Q: The target is MORN repeat-containing protein 5 from Ditrysia: MTDVLGGESDPELKKIAKEVPVVQDHGCFVHDTGDTYEGLFEAKKKDRSVKMHGLGAYKTAEGDIYSGIWEHDRLGFSDIAHVLYTNGAKFEGLLKDWCYSGPGKYIYPDNSVLLCDFADNAPVGKLKLLDPNGHAWLGKSEVGFAWMEASSHYYDMLDKESKTKRRSTKCKDLKESDI

The starting minibinder is: SSSTPGERRREGQRQRRRFIAVILMRNPDTGRWKVRVLRLTPDAVELIAEVEYDEEPEEIPPEILEIVRRLQ

A model of the two together, with the target as the first chain:
């Protein structure tokens, strides 16, 4: 056996290293908690890890639904998440660690709407509150509360315009001029 | 498992709390000013209190701050 069977060494120990292969597919997963996910996922062959990645919906055991574009198990990171709660409320906005974080819109079951930036689920900065009848209030977050005023454009205009219009109508009641 | 998506979700959801909105408005029928205290819970926007004033409050009245503190 004089042949050099191992003559081809691979001194290029750069190693194999390369990029870890990633498989993307669609699936349905059930967690021990009763939470479920249906949507796109990413799996790494090397360590067999699976992450929610792409369009998907996460349904909690309690019945809440978190949907949108997932990025490595994170929802609402780069794109607006949509959350539907069992009481009928909805959230549309950014999330961080499952907390409202950044721009968001909270829709109450009665269709009242809170629009603001959030930090750790708390409204921060400027806020807008819409009631179910279309009235708007604008304000700013203080420590633990917001001080808000009616949108002056609508209320101030309506009060003054209403009086002016009534007088015009009354003047047009000039059938009186009888005439 | 110690750090499942469900565990992280529950931790984040524990911080979903009440928020208080204090609204200043003018009563269109009387011309007087009103301050409304609303409690914003995960379930509803609730009217808690309403106080009228003859003049526009420039800052939150002390009795309103007291109500806000109690609701927190």
């Amino acid at each position: 056996m004089t042949d050099v069977l191992g003559g081809e060494s691979d001194p290029e120990l750069k190693k194999i290293a390369k990029e870890v292969p990633v498989v993307q597919d669609h699936g349905c997963f059930v967690h021990d908690t009763g939470d479920t996910y249906e949507g796109l996922f990413e799996a790494k062959k090397k360590d067999r890890s699976v992450k929610m990645h792409g369009l998907g919906a996460y349904k909690t055991a309690e019945g809440d639904i978190y949907s949108g574009i997932w990025e490595h198990d994170r929802l609402g990171f780069s794109d607006i998440a949509h959350v539907l709660y069992t009481n009928g409320a909805k959230f549309e906005g950014l999330l961080k660690d499952w907390c409202y974080s950044g721009p968001g819109k909270y829709i109450y079951p009665d269709n009242s709407v809170l629009l603001c930036d959030f930090a750790d689920n708390a409204p921060v900065g400027k806020l807008k509150l819409l009631d179910p009848n279309g009235h708007a209030w604008l304000g700013k977050s203080e420590v633990g509360f917001a001080w808000m005023e009616a949108s002056s454009h609508y209320y101030d205009m309506l009060d003054k315009e209403s009086k002016t219009k009534r007088r015009s109508t009354k003047c047009k009641d000039l059938k009186e001029s009888d005439i | 498992s110690s750090s499942t998506p469900g565990e992280r979700r529950r931790e984040g959801q524990r911080q979903r709390r009440r928020f208080i909105a204090v609204i200043l408005m003018r009563n269109p029928d009387t011309g007087r000013w009103k301050v409304r205290v609303l409690r914003l819970t995960p379930d509803a926007v609730e009217l808690i209190a309403e106080v009228e004033y003859d003049e526009e409050p420039e800052e939150i009245p002390p009795e309103i701050l007291e109500i806000v503190r109690r609701l927190q």

How does it sit?

A: All structures and outcomes here are predicted from modelled complexes, not measured. The binder's first strand pairs with the target's backbone at A146 and M148. Binder L40 rests against target Y108 and L114, while the binder's N-terminal loop reaches target H31 and W98.

Q: What comes of swapping the binder's L to V at position 24 and L to D at position 40?

A: The modelled interaction gets weaker. In a different pose, position 24 loses target W147 and M148, and position 40 leaves target Y108 and L114. Aspartate probably suits that hydrophobic patch poorly, but either swap could be responsible.

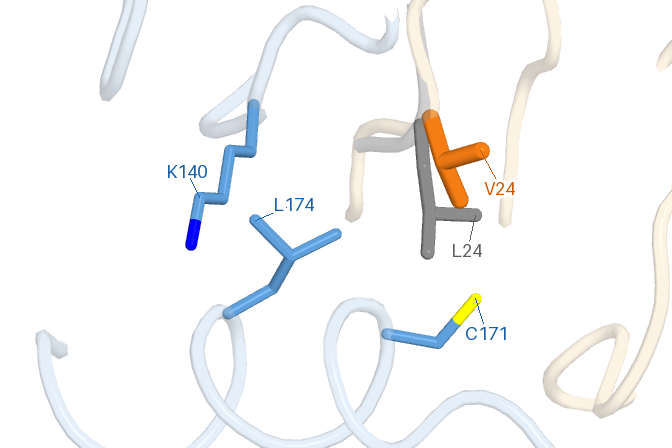
L to V at position 24, old side chain gray and new orange, with target K140, C171 and L174 in blue. The close-ups each come from a single predicted structure, whose polar contacts are dashed; the discussion ignores those that don't recur across predictions.

Q: And L to T at position 38 with Q to M at position 72?

A: The variant scores about level with the start. Position 38 loses a marginal contact, and M72 still touches target G144 without glutamine's hydrogen bond, suggesting that bond is dispensable.

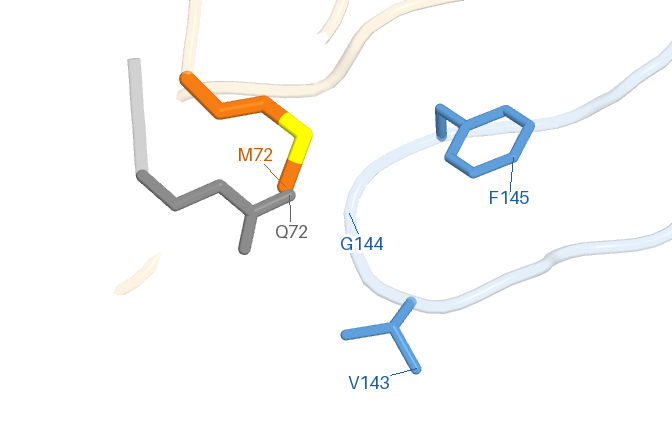
Q to M at position 72, with target V143, G144 and F145.

Q: What about G to V at position 12 and I to Y at position 23?

A: It scores below the start. Binder G12 made a backbone hydrogen bond to target N121, and I23 lay against target W137. The variant cannot be placed reliably, so no new contacts explain the loss.

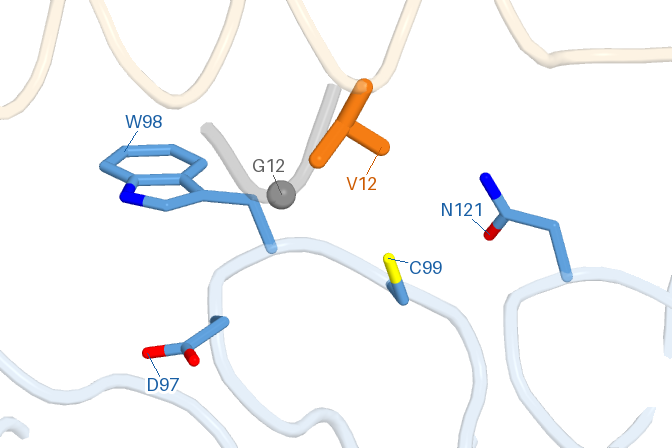
G to V at position 12, with target D97, W98, C99 and N121.

Q: P to F at position 5, plus V to Y at position 22?

A: The modelled interaction hardly changes. Binder F5 trades target Y58 for F29 and Y37. Binder Y22 adds target F145 and keeps the strand pairing, but the extra aromatic contact brings no evident net gain.

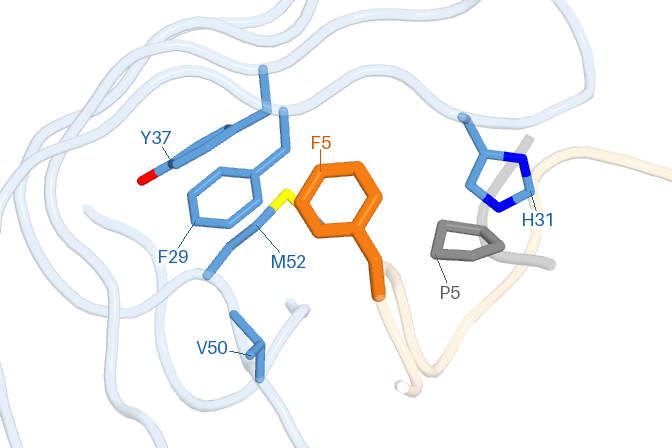
P to F at position 5, with target F29, H31, Y37 and M52.

Q: How do V to A at position 35 and L to E at position 40 fare?

A: The modelled interaction gets far weaker, and no trustworthy pose emerges. Binder V35 touched target W147, which alanine may be too short to reach, and glutamate would bring charge to the hydrophobic patch that binder L40 covered.

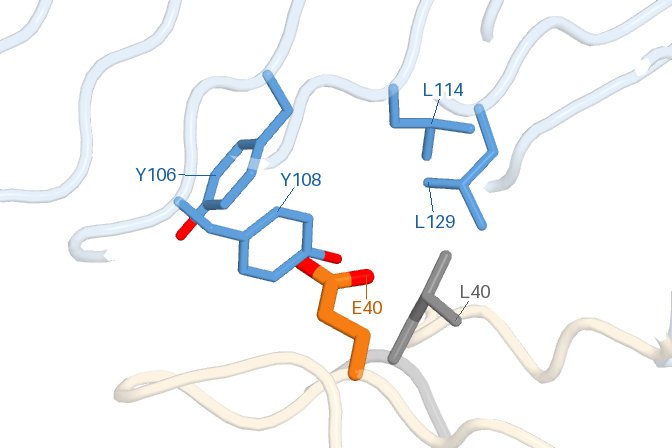
L to E at position 40, overlaid on the earlier pose, with target Y106, Y108, L114 and L129.

Q: What about Q to R at position 13 and L to F at position 47?

A: This variant scores above the start and becomes the working design. Position 13 gives up hydrogen bonds to target Y66 and W98, and neither new residue holds a lasting contact. The loop resettles, bringing binder T4 to target H31 and binder P5 to target F29, but the swaps' own contacts don't explain the gain.

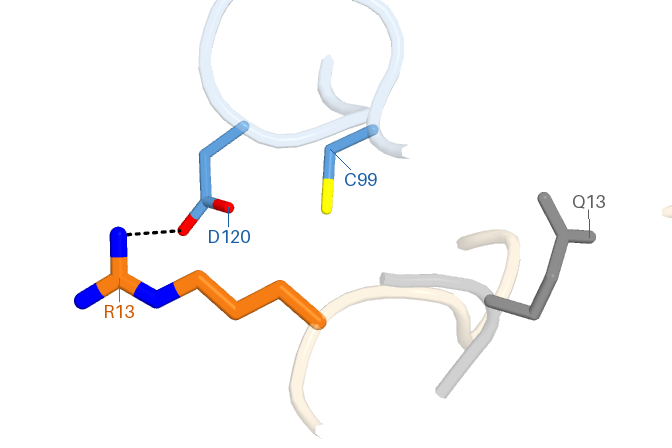
Q to R at position 13, with target C99 and D120.

Q: And L to V at position 40 with V to S at position 45?

A: That scores below the working design. Both positions leave target Y108 as the binder adopts another pose: V40 meets target N121 and A122, while S45 touches target Y106 and hydrogen-bonds to N121's backbone. The smaller side chains may cover the original patch too poorly.

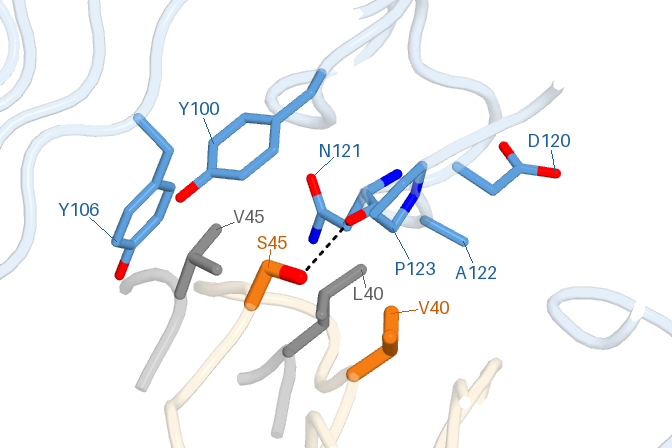
V to S at position 45 and L to V at position 40, with target Y106, N121 and A122.

Q: Suppose we take R to Q at position 13 and L to I at position 24?

A: The modelled interaction weakens. Binder I24 keeps leucine's contacts, and Q13 regains its bond to target W98's backbone, but the loop's newer contacts with target F29 and H31 disappear. This hints that arginine is preferable at 13, though isoleucine's branching could also matter.

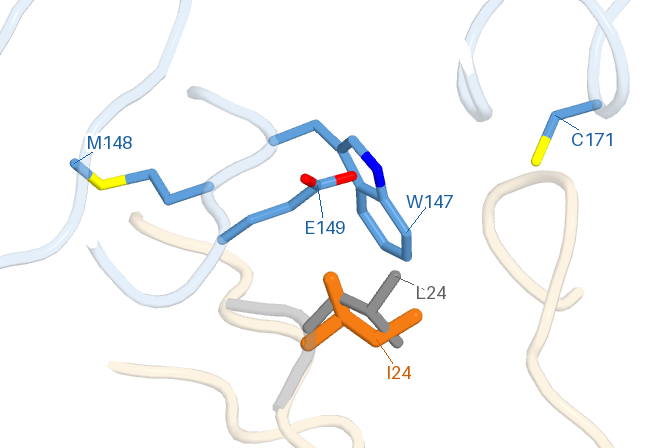
L to I at position 24, with target W147, M148 and E149.

Q: R to S at position 10, with A to V at position 21?

A: The predicted result is much the same. Serine loses arginine's salt bridge to target E62 and its packing against T60 and W98, while binder V21 settles against target M148. The effects may cancel, or both may be small.

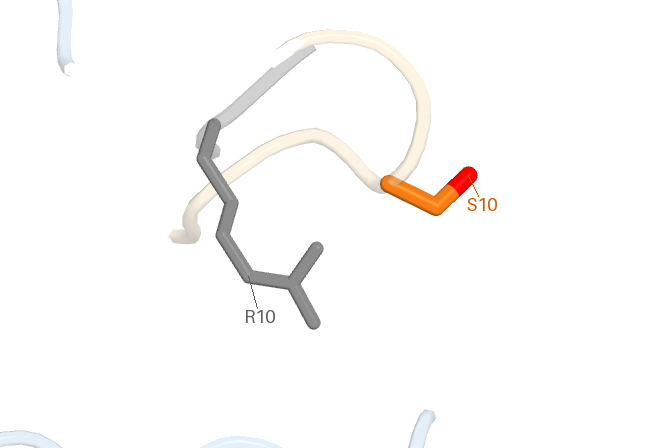
R to S at position 10, with no target residue near enough to draw.

Q: What of P to E at position 5 and V to A at position 22?

A: It roughly ties with the working design. Binder E5 lets go of the patch around target F29, while A22 retains the strand's hydrogen bonds. Those come from the backbone, which may be why position 22 accepts both alanine and tyrosine.

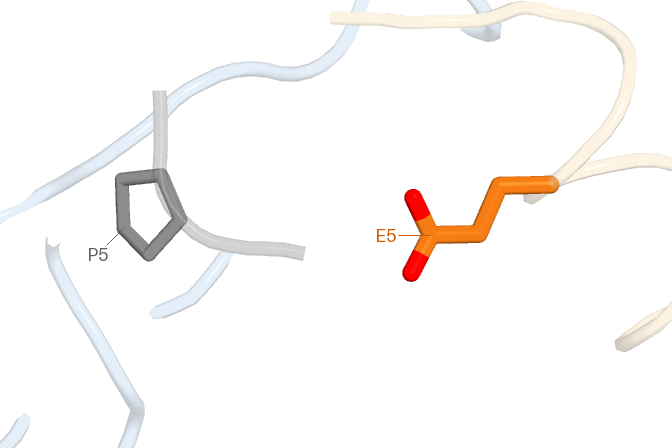
P to E at position 5, with no target residue within drawing range.

Q: And M to E at position 25 with E to Q at position 56?

A: The modelled interaction gets stronger, and both swaps carry forward. Where methionine only grazed target W137, binder E25 hydrogen-bonds to it, plausibly through the indole NH. Position 56 has no persistent contact before or after. The new bond is a likely contributor, though it isn't isolated.

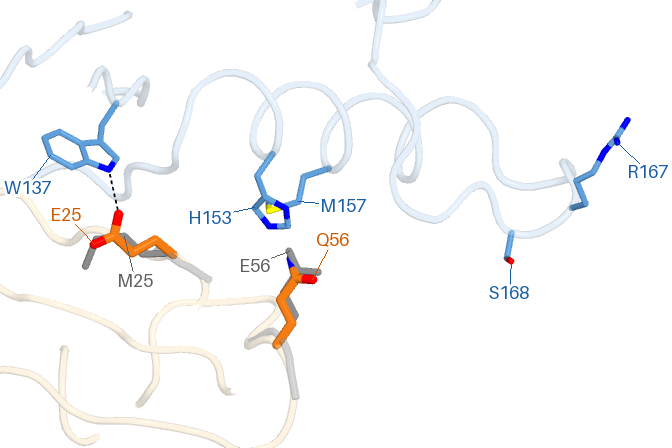
M to E at position 25 and E to Q at position 56, with target W137, H153 and R167.

Q: How about R to H at position 16 and A to Q at position 21?

A: The variant scores far below the working design. Binder H16 leaves target Y85 and hydrogen-bonds to Y108 instead of Y106, while binder Q21 presses against target M148. Binder F19 loses target S141, G144 and F145, so disturbed packing beside the paired strand may be the cost.

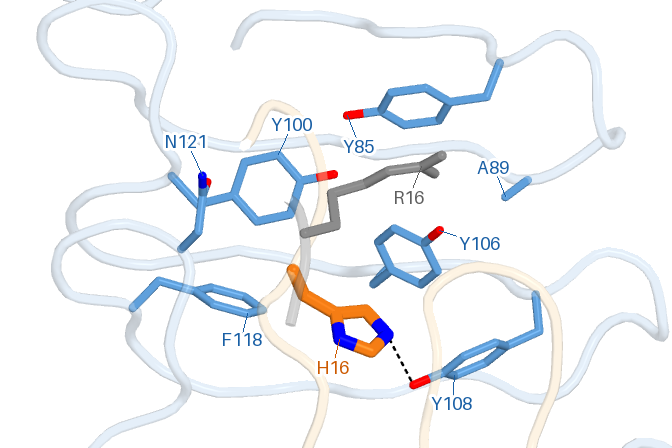
R to H at position 16, with target Y85, Y100, Y106 and Y108.

Q: T to S at position 4, together with G to R at position 12?

A: The modelled interaction holds about steady. Binder R12 forms a salt bridge with target D97, which glycine only brushed, but position 4 loses target H31, possibly offsetting it.

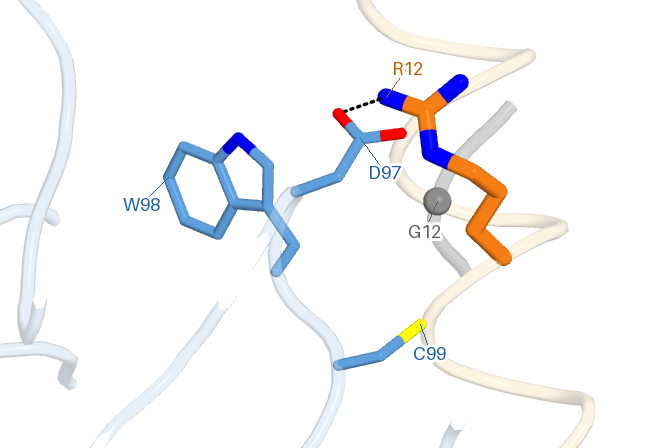
G to R at position 12, with target D97, W98 and C99.

Q: And P to F at position 5 with G to F at position 12?

A: It scores neither clearly above nor below the working design, which stays. Binder F5 lies against target H31, M52 and Y58, and binder F12 reaches target Y66. These loop positions seem to accept bulk without rewarding it.

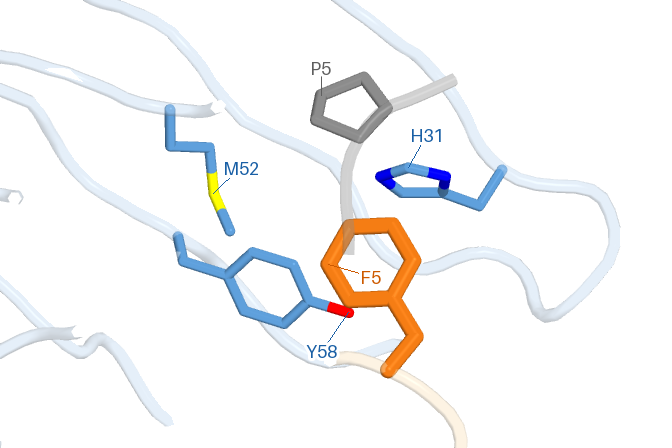
P to F at position 5, with target H31, M52 and Y58.

Q: What about R to H at position 14 and R to Q at position 16?

A: The modelled interaction strengthens, making this the working design. Position 14, previously in only glancing contact, now nestles against target W98 and C99, its backbone bonding to Y85. Binder Q16 hydrogen-bonds to target Y108 and, through its backbone, Y100. Binder R13 also gains a salt bridge to target D64. Shorter polar side chains may help seat the loop, though the loss with binder H16 and Q21 suggests shortening is no guarantee.

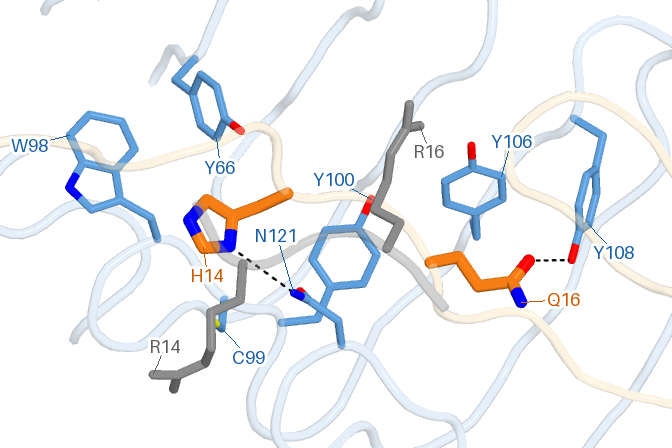
R to Q at position 16 and R to H at position 14, with target W98, C99, Y100, Y106 and Y108.

Q: Which design is best overall?

A: That one, scoring far above the start with a confidently predicted interface. It carries R13, H14, Q16, E25, F47 and Q56: SSSTPGERRREGRHQQRRFIAVILERNPDTGRWKVRVLRLTPDAVEFIAEVEYDEQPEEIPPEILEIVRRLQ

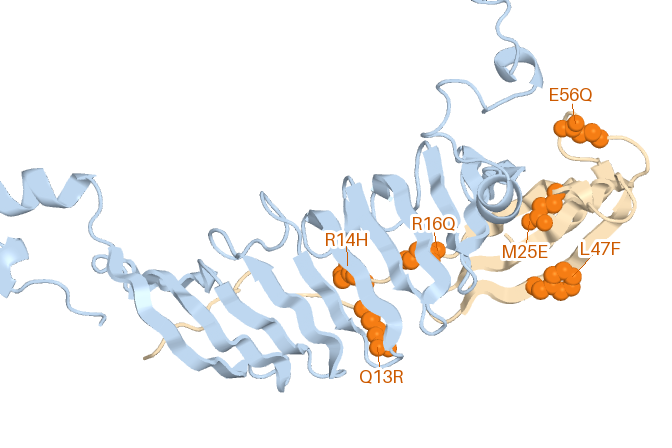
The final complex, target pale blue and binder pale orange, with side chains changed from the start as orange spheres.

Q: So what does this target want from a binder?

A: The predictions favor a strand whose positions 20, 22 and 24 pair with target G144, A146 and M148, supported by hydrophobic binder residues F19, I23, L24 and V35. They also favor binder L40 and V45 over target L114 and Y108, and a hydrogen-bond acceptor at 25 facing target W137. In the binder's loop they prefer R13 near target D64, with polar H14 and Q16 against the target's aromatic surface.

Binder positions 5, 10 and 22 appear tolerant. The predictions disfavor acidic or smaller residues at 40, and variants that shrink 35 or 45 or dislodge F19. Since the swaps came in pairs, each single-position preference remains an inference.